# Sequence changes in a nanobody designed against anaphase-promoting complex subunit 10

Our target is anaphase-promoting complex subunit 10 from Blastocystis hominis.

Target sequence: MDSTENISSEATWVVSSAELDHGVGNMIDGNIATYWQSNGEGPHVIEIHFASRKIITCIRFYISYATDTTYSPLLISVLYGDDGSTFQEYETFQVGEINDWYTLQTTVDGEPLKAFSLQVVISEMHHSGKNTRLRQVEIISPKESSSTSLDLFTYSDPYLNTFLSIR

Starting nanobody, numbered sequentially along the chain: QVQLQESGGGLVQAGGSLRLSCAASGNTYSSNSMGWYRQAPGKEREFVAAIFGNSLKLYADSVKGRFTISRDNAKNTVYLQMNSLKPEDTAVYYCASGLGRYWGQGTQVTVSS

Predicted starting complex, target first:
């Protein structure tokens, strides 16, 4: 309905472990051929921290069971933190043998999730794997009214005097 | 930077109970993922329990129903209540920040038969 955007690049990302050359950047680079791979003890954790509270409509995970096999996530938990000191569980779900995007809708009391921070906990992998991979993780947010307003201003209102006087 | 200090280990008879504590200090309570691991002599370290935020608690199958993890955010401390202890629970227990970046020095738990 409304336009959305991927805000993954706006956050600071920290992972519990990472294999050399398969770090956190590989799951937010827009390239499903690259991946983050853990190399520590489970459960495997991703922490995502924004500078301000964000409205999150869904979280998308690109998963390739056919390629990743025992590294493919099976059980994932998502937690969120909003203006406080603790996280709250949003949902724990299982991911089947898929080779596609898995989309988790994020709604609390009929409204999109609002959060300063997210945690993604991967506690089980297919075939009792010990370590895991994610090829992309996308945090999806509505485009703000200001973005829509800027598009309208740029196209329908030549407010050059305002911006020129600032710069 | 987080520093972790375990306490509460000791010698206990089979069927008994112990409560381990892990106090975190340093940069805020900032890790919302804390957990317990254990290592018995000659074995690989294994997962015991973890708590994420205040609500998501995960346990190894070998301890489900006997161990309970909890936290006190005001004290920046995570607890492991261990009930119905068995000789197989004998190990050094380590507290870890949920990111696995910080580990305590460990506390010995010995369960005698």
């Amino acid at each position: 309905m409304d336009s959305t955007e991927n805000i993954s690049s706006e956050a600071t990302w920290v992972v519990s472990s990472a294999e050399l050359d398969h770090g956190v950047g590989n799951m937010i680079d827009g390239n499903i051929a690259t991946y983050w791979q853990s190399n520590g003890e489970g459960p495997h954790v991703i922490e995502i921290h924004f500078a301000s509270r964000k409205i999150i409509t869904c979280i998308r995970f690109y998963i390739s069971y056919a390629t990743d096999t025992t590294y493919s996530p099976l059980l994932i938990s998502v937690l969120y933190g909003d203006d406080g000191s603790t996280f709250q569980e949003y949902e724990t779900f299982q991911v089947g043998e898929i080779n596609d995007w898995y989309t988790l809708q994020t709604t609390v009391d009929g409204e999109p999730l609002k959060a300063f921070s997210l945690q993604v906990v991967i506690s089980e992998m297919h075939h009792s794997g010990k370590n895991t991979r994610l090829r992309q993780v996308e945090i999806i947010s509505p485009k703000e009214s200001s973005s829509t307003s800027l598009d309208l201003f740029t196209y329908s209102d030549p407010y050059l005097n305002t911006f020129l006087s600032i710069r | 930077q987080v520093q972790l200090q375990e306490s509460g280990g000791g010698l206990v008879q089979a069927g008994g109970s112990l409560r381990l504590s892990c106090a975190a200090s340093g940069n805020t309570y900032s890790s919302n993922s804390m957990g317990w691991y254990r290592q018995a002599p000659g074995k690989e370290r294994e997962f015991v329990a973890a708590i994420f935020g205040n609500s998501l608690k995960l346990y190894a199958d070998s301890v489900k129903g006997r161990f309970t993890i909890s936290r006190d955010n005001a004290k920046n401390t995570v607890y492991l209540q261990m009930n119905s202890l068995k000789p197989e629970d004998t190990a050094v227990y380590y507290c870890a920040s949920g990111l696995g970046r910080y580990w305590g020095q460990g506390t010995q738990v010995t369960v005698s038969s």

Every structure here, and the effect of every sequence change, is computed rather than measured.

1. We begin with N32S/S55D/L99Y, which is predicted to perform far worse against the target than the starting design. Originally, the nanobody's Asn32 rests on target Phe87, its Ser55 hydrogen-bonds to the backbone of target Glu89, and its Leu99 lies across target Val14, Ser16, Val45 and Glu47. The candidate cannot be placed reliably. Tyrosine may be too bulky and aspartate may repel Glu89, but we cannot separate the changes. The starting design remains the current lead.

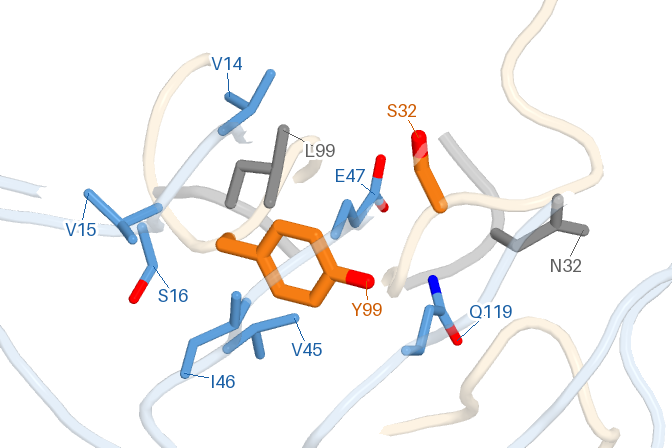
L99Y and N32S are laid onto the earlier pose near target Val14, Val45 and Glu47, with old side chains gray, new ones orange and target residues blue. Throughout, dashed lines are the polar contacts of just the one model drawn; the description keeps to bonds found in a majority of the models.

2. The F52Y candidate is predicted to be a far better binder than the current lead, and takes its place. In CDR2, tyrosine covers the same nonpolar target residues as phenylalanine: Pro43, Val45 and Val121. Elsewhere, the nanobody's Arg101 gains a hydrogen bond to the backbone of target Val15, while its Ser55 loses the bond to Glu89. These contacts do not explain why one added hydroxyl does so much.

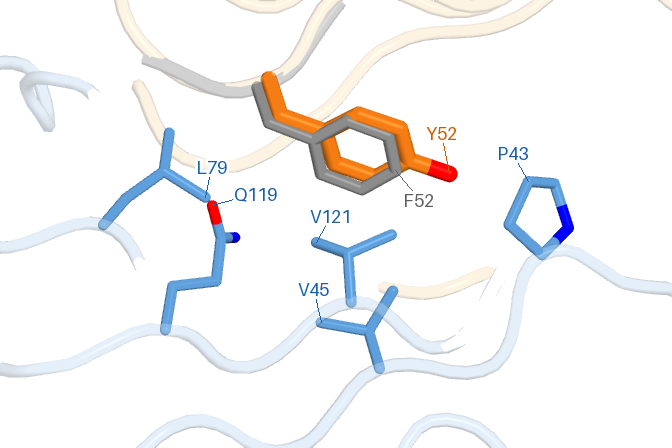
F52Y is shown with target Pro43, Val45, Leu79 and Val121.

3. S33A/Y52F is predicted to weaken binding greatly. The nanobody's Ser33 only grazes target Gln119, and alanine makes no consistent contact. Phe52 keeps the ring's partners and adds target Leu79, but Arg101 loses its bond to the target backbone. Since this undoes the previous change, the missing tyrosine hydroxyl is a likely cause, though alanine may contribute. We keep Ser33 and Tyr52.

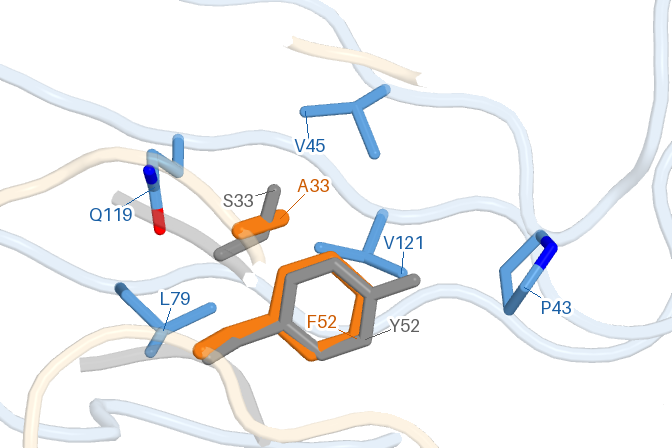
Y52F and S33A are shown with target Pro43, Val45, Gln119 and Val121.

4. N32D/Y52I/R101E appears, in the prediction, to impair binding severely. The changes reach all three CDRs, altering the contacts with target Phe87, the patch around Pro43 and the Val15 backbone, and no dependable pose emerges. Isoleucine lacks a flat ring, and two new acids may be unwelcome on a surface bearing several glutamates. We cannot tell which matters most, and retain none.

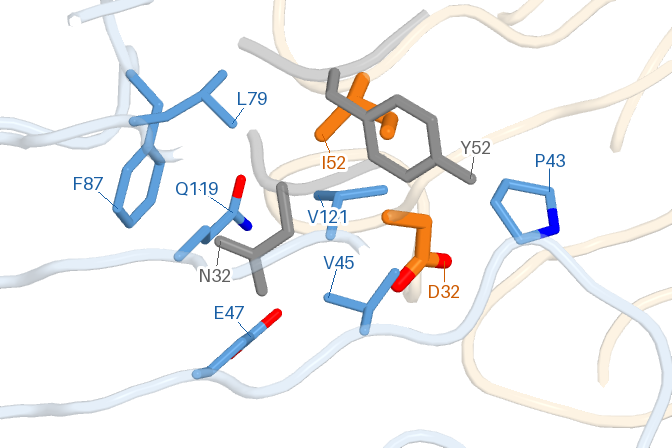
Y52I and N32D are shown with target Pro43, Val45, Phe87 and Val121.

5. The R101K change is about neutral for predicted binding. In CDR3, arginine hydrogen-bonds to the backbone of target Val15, whereas lysine keeps the positive charge but has no lasting target contact. That bond therefore seems dispensable here. The current lead keeps Arg101.

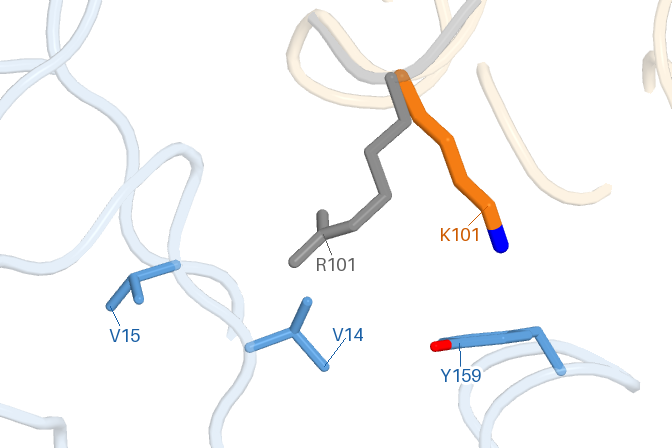
R101K is shown with target Val14, Val15 and Tyr159.

6. Against the target, N32F/S33D/G53P is predicted to perform far worse than the current lead. Beforehand, the nanobody's Asn32 meets target Phe87, Ser33 brushes Gln119, and Gly53 sits lightly against Leu79, Thr86, Phe87 and Gln119. Afterwards, the arrangement of the two proteins is uncertain. Proline could distort CDR2, while added bulk and charge could disturb CDR1. We set all three aside.

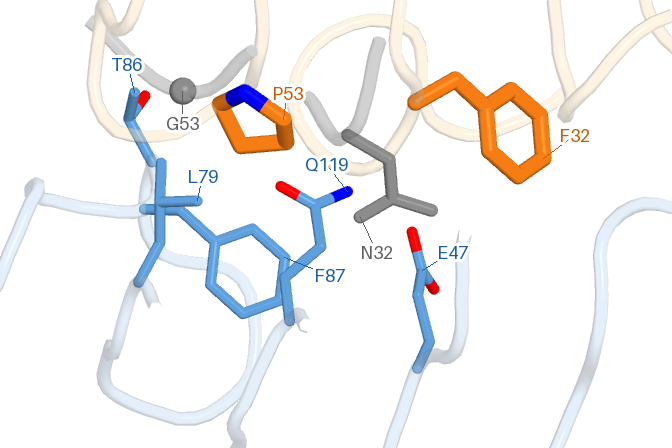
G53P and N32F are laid onto the earlier pose beside target Leu79, Thr86 and Phe87.

7. The N54D candidate is expected to be about as good a binder as the current lead. Like asparagine, aspartate leans on target Thr86 and forms a backbone-to-backbone hydrogen bond with Phe87. Such a bond needs no side-chain atoms, which may explain the tolerance. The nanobody's Arg45 and Leu56 gain contact with target Glu41 and Glu89, respectively, while Arg101 loses its Val15 bond. We stay with Asn54.

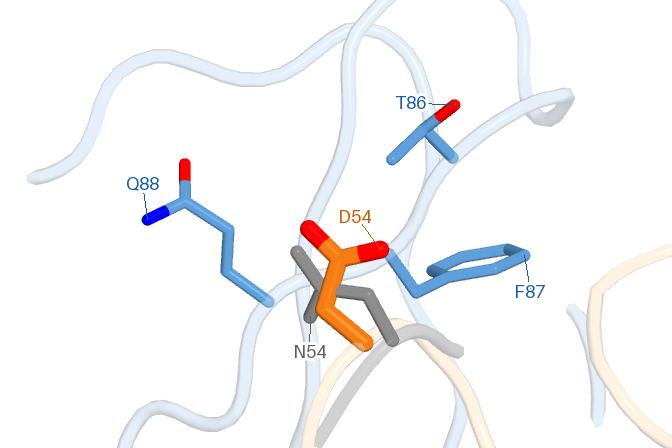
N54D is shown with target Thr86, Phe87 and Gln88.

8. Y52W sharply weakens predicted binding. Tyrosine fits against target Pro43, Val45 and Val121, but with tryptophan the nanobody has no well-defined position on the target. Because this is a single change, we can say that being aromatic is not enough. The double ring is probably too large for the site, and Tyr52 stays.

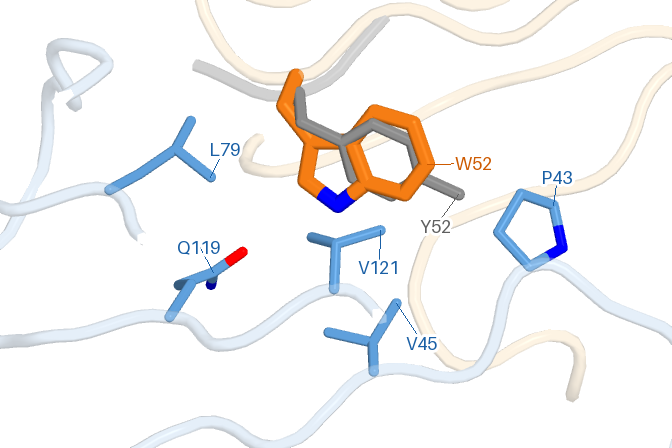
Y52W is shown with target Pro43, Val45, Leu79 and Val121.

9. Y29F/S55T/G100K appears to improve modelled binding, and becomes the current lead. Gly100 has no stable contact, whereas lysine reaches target Glu41 and hydrogen-bonds to the Pro43 backbone, bringing positive charge to an acidic spot. Phe29 newly skims target Gly84, and Thr55, like serine, only just reaches Glu89. The nanobody's Ser33 now hydrogen-bonds to Gln119, Tyr52 adds Leu79 and Leu56 adds Glu89, while Arg101 loses its Val15 bond. Lysine offers the most obvious explanation, but its contribution is not isolated.

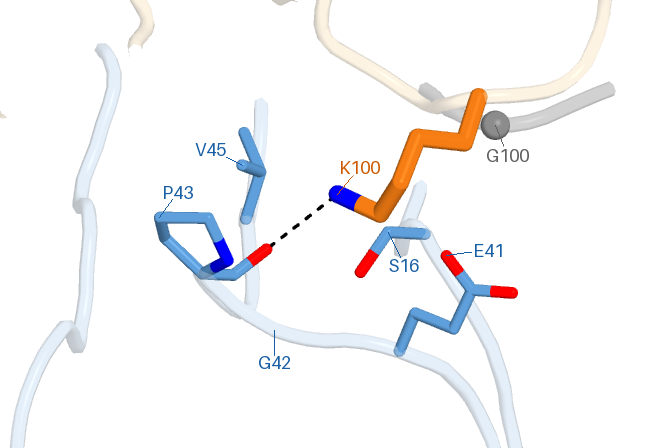
G100K is shown with target Glu41, Gly42 and Pro43.

10. The S33D change hurts predicted binding. Serine's hydrogen bond to target Gln119 gives way to a carboxylate close to target Glu47. The nanobody's Asn32 gains contact with target Phe87, and its Leu56 with Ser77 and Val121, but these evidently do not compensate. The lost bond and repulsion between like charges are plausible causes, so we keep serine.

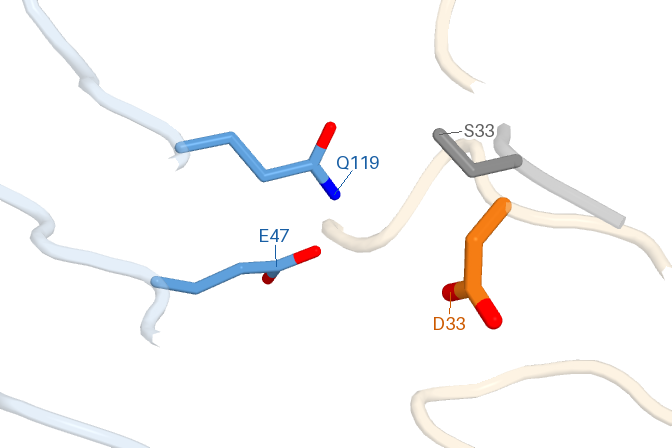
S33D is shown with target Glu47 and Gln119.

11. Against the target, S30I/R101K is predicted to perform better than the current lead, and we carry both changes forward. Ser30 makes only glancing contact with target Glu47, and isoleucine has no regular partner. Arg101 by now merely brushes target Val14, while lysine hydrogen-bonds to the Val15 backbone. The nanobody's Asn32 gains a bond to the Phe87 backbone, and Asn54 loses contact with Thr86. R101K alone was neutral earlier, so the gain may depend on Ile30 or on the changed surroundings.

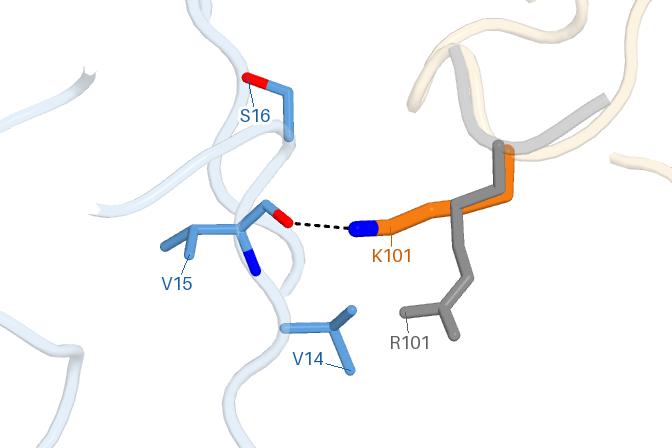
R101K is shown with target Val14, Val15 and Ser16.

12. The Y52F/G53S candidate is predicted to bind about as well as the current lead. Phe52 keeps target Pro43, Val45 and Val121 but loses Leu79, while serine shifts glycine's faint contacts from Gln119 toward Gln88 and Glu89. The nanobody's Thr55 gains a hydrogen bond to Glu89 and Leu56 meets Ser77. Meanwhile, Asn32 and Asn54 lose their bonds to Phe87, and Asn32 leaves Thr86. Gains may offset losses, so tyrosine is not essential in every setting. The current lead stands.

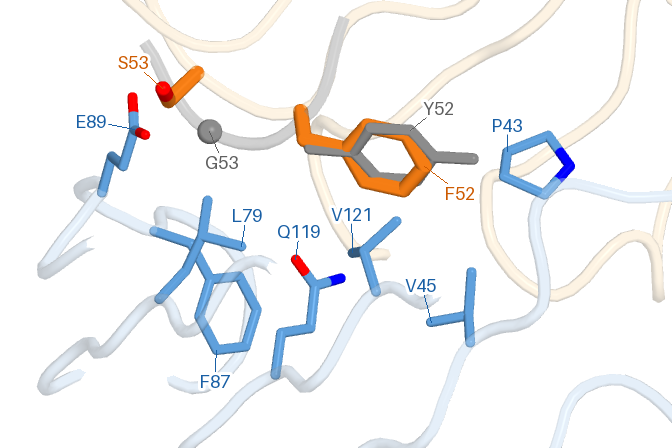
Y52F and G53S are shown with target Pro43, Val45, Leu79 and Glu89.

13. L56E/G98N/L99F is expected to weaken binding greatly. In the current lead, Leu56 lies against target Leu79 and Glu89, Gly98 just reaches Val45, and Leu99 spans Val14, Val15, Ser16, Val45 and Glu47. The candidate yields no trustworthy pose. Glutamate puts an acid where leucine met nonpolar and acidic neighbors, and the larger CDR3 residues may crowd the surface. We adopt none of them.

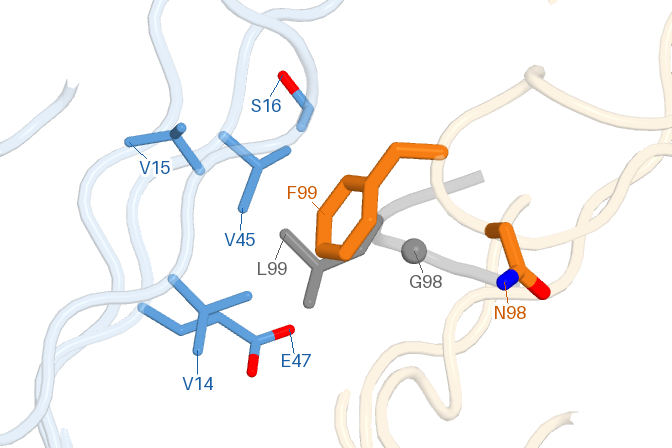
L99F and G98N are shown with target Val14, Ser16, Val45 and Glu47.

14. Y52E appears to impair predicted binding severely. Tyrosine covers target Pro43, Val45, Leu79 and Val121, and with glutamate the complex has no reliable geometry. A charged group against this nonpolar patch would probably give up water without finding a partner, besides sacrificing the ring's contact area. We retain tyrosine.

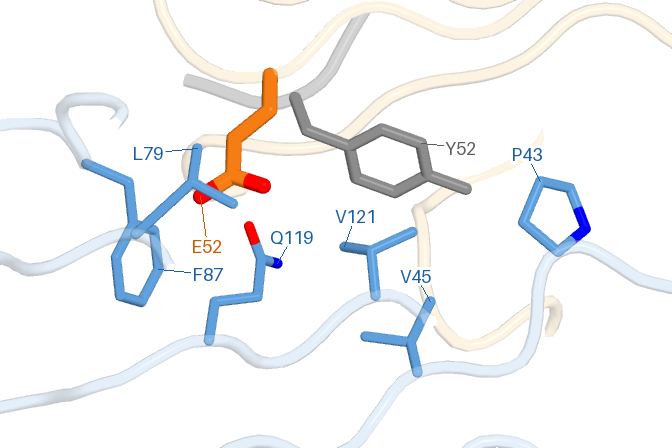
Y52E is laid onto the earlier pose beside target Pro43, Val45, Leu79 and Val121.

15. The L99F change hurts predicted binding badly. Phenylalanine still meets target Val14, Val15, Val45 and Glu47, but loses Ser16. The effects spread: the nanobody's Tyr52 leaves target Leu79, and Asn54 and Lys101 lose their bonds to the Phe87 and Val15 backbones. The rigid ring may prop the surfaces apart, which would also fit the earlier candidates with an aromatic residue here. Leu99 stays.

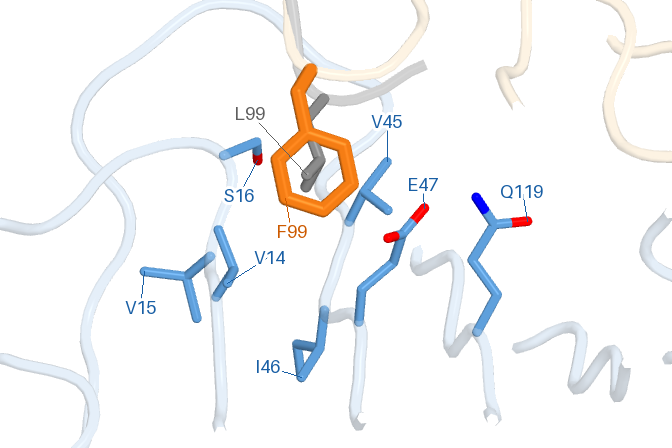
L99F is shown with target Val14, Val15, Ser16, Val45 and Glu47.

16. Against the target, Y52F/T55S/K100G is predicted to perform far worse than the current lead. Phe52 keeps tyrosine's partners and adds target Gln119, and Ser55 grazes Glu89 as threonine does. Glycine, however, forfeits lysine's bond to the Pro43 backbone. In CDR1, Asn32 loses its contact with target Thr86 and its bond to Phe87, and Ser33 loses its bond to Gln119. We cannot apportion the loss among these three reversions, and the current lead is unchanged.

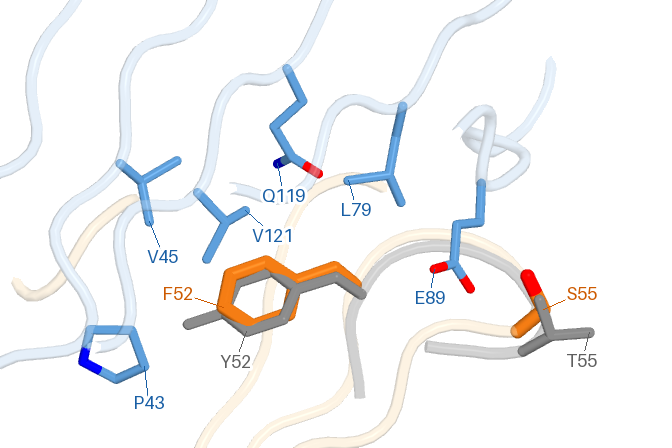
Y52F and T55S are shown with target Pro43, Val45, Glu89 and Gln119.

The best design overall is candidate 11, carrying Y29F/S30I/F52Y/S55T/G100K/R101K. It is predicted to bind far better than the starting nanobody, with a confidently modelled interface.

Final sequence: QVQLQESGGGLVQAGGSLRLSCAASGNTFISNSMGWYRQAPGKEREFVAAIYGNTLKLYADSVKGRFTISRDNAKNTVYLQMNSLKPEDTAVYYCASGLKKYWGQGTQVTVSS

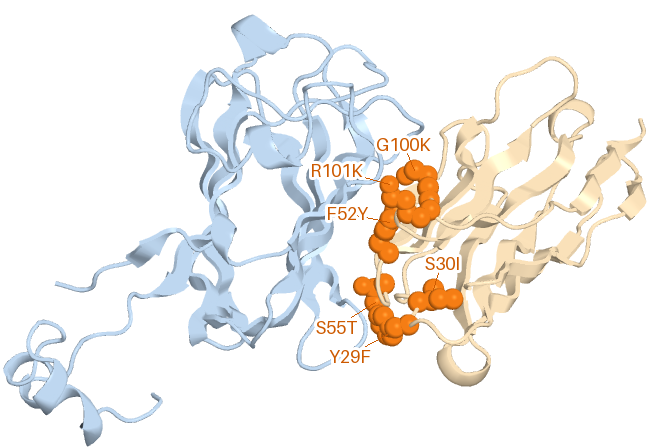
The whole final complex shows the target in pale blue and the nanobody in pale orange, with side chains that differ from the start as orange spheres.

So what does this target want? The predictions favor two well-fitted side chains at the center. Nanobody position 52 needs a single aromatic ring, preferably tyrosine, over target Pro43, Val45, Leu79 and Val121. Position 99 favors leucine, spanning target Val14 to Ser16, Val45 and Glu47.

Around them, the favored design uses small polar residues: Ser33 bonds to target Gln119, and Asn32 and Asn54 to the Phe87 backbone. Its lysines at 100 and 101 bond to the target backbone at Pro43 and Val15, although their individual benefit is unproven, and its Leu56 rests on Leu79 and Glu89. The nanobody's Tyr37, Arg45, Phe47 and Leu58 hold target Glu41 to Pro43, with Arg45 forming a salt bridge to Glu41, but these positions are never varied.

The predictions argue against tryptophan or glutamate at 52, an aromatic ring at 99, and aspartate at 33 beside target Glu47. Charge depends on location, since aspartate is tolerated at 54, where the hydrogen bond runs through the backbone.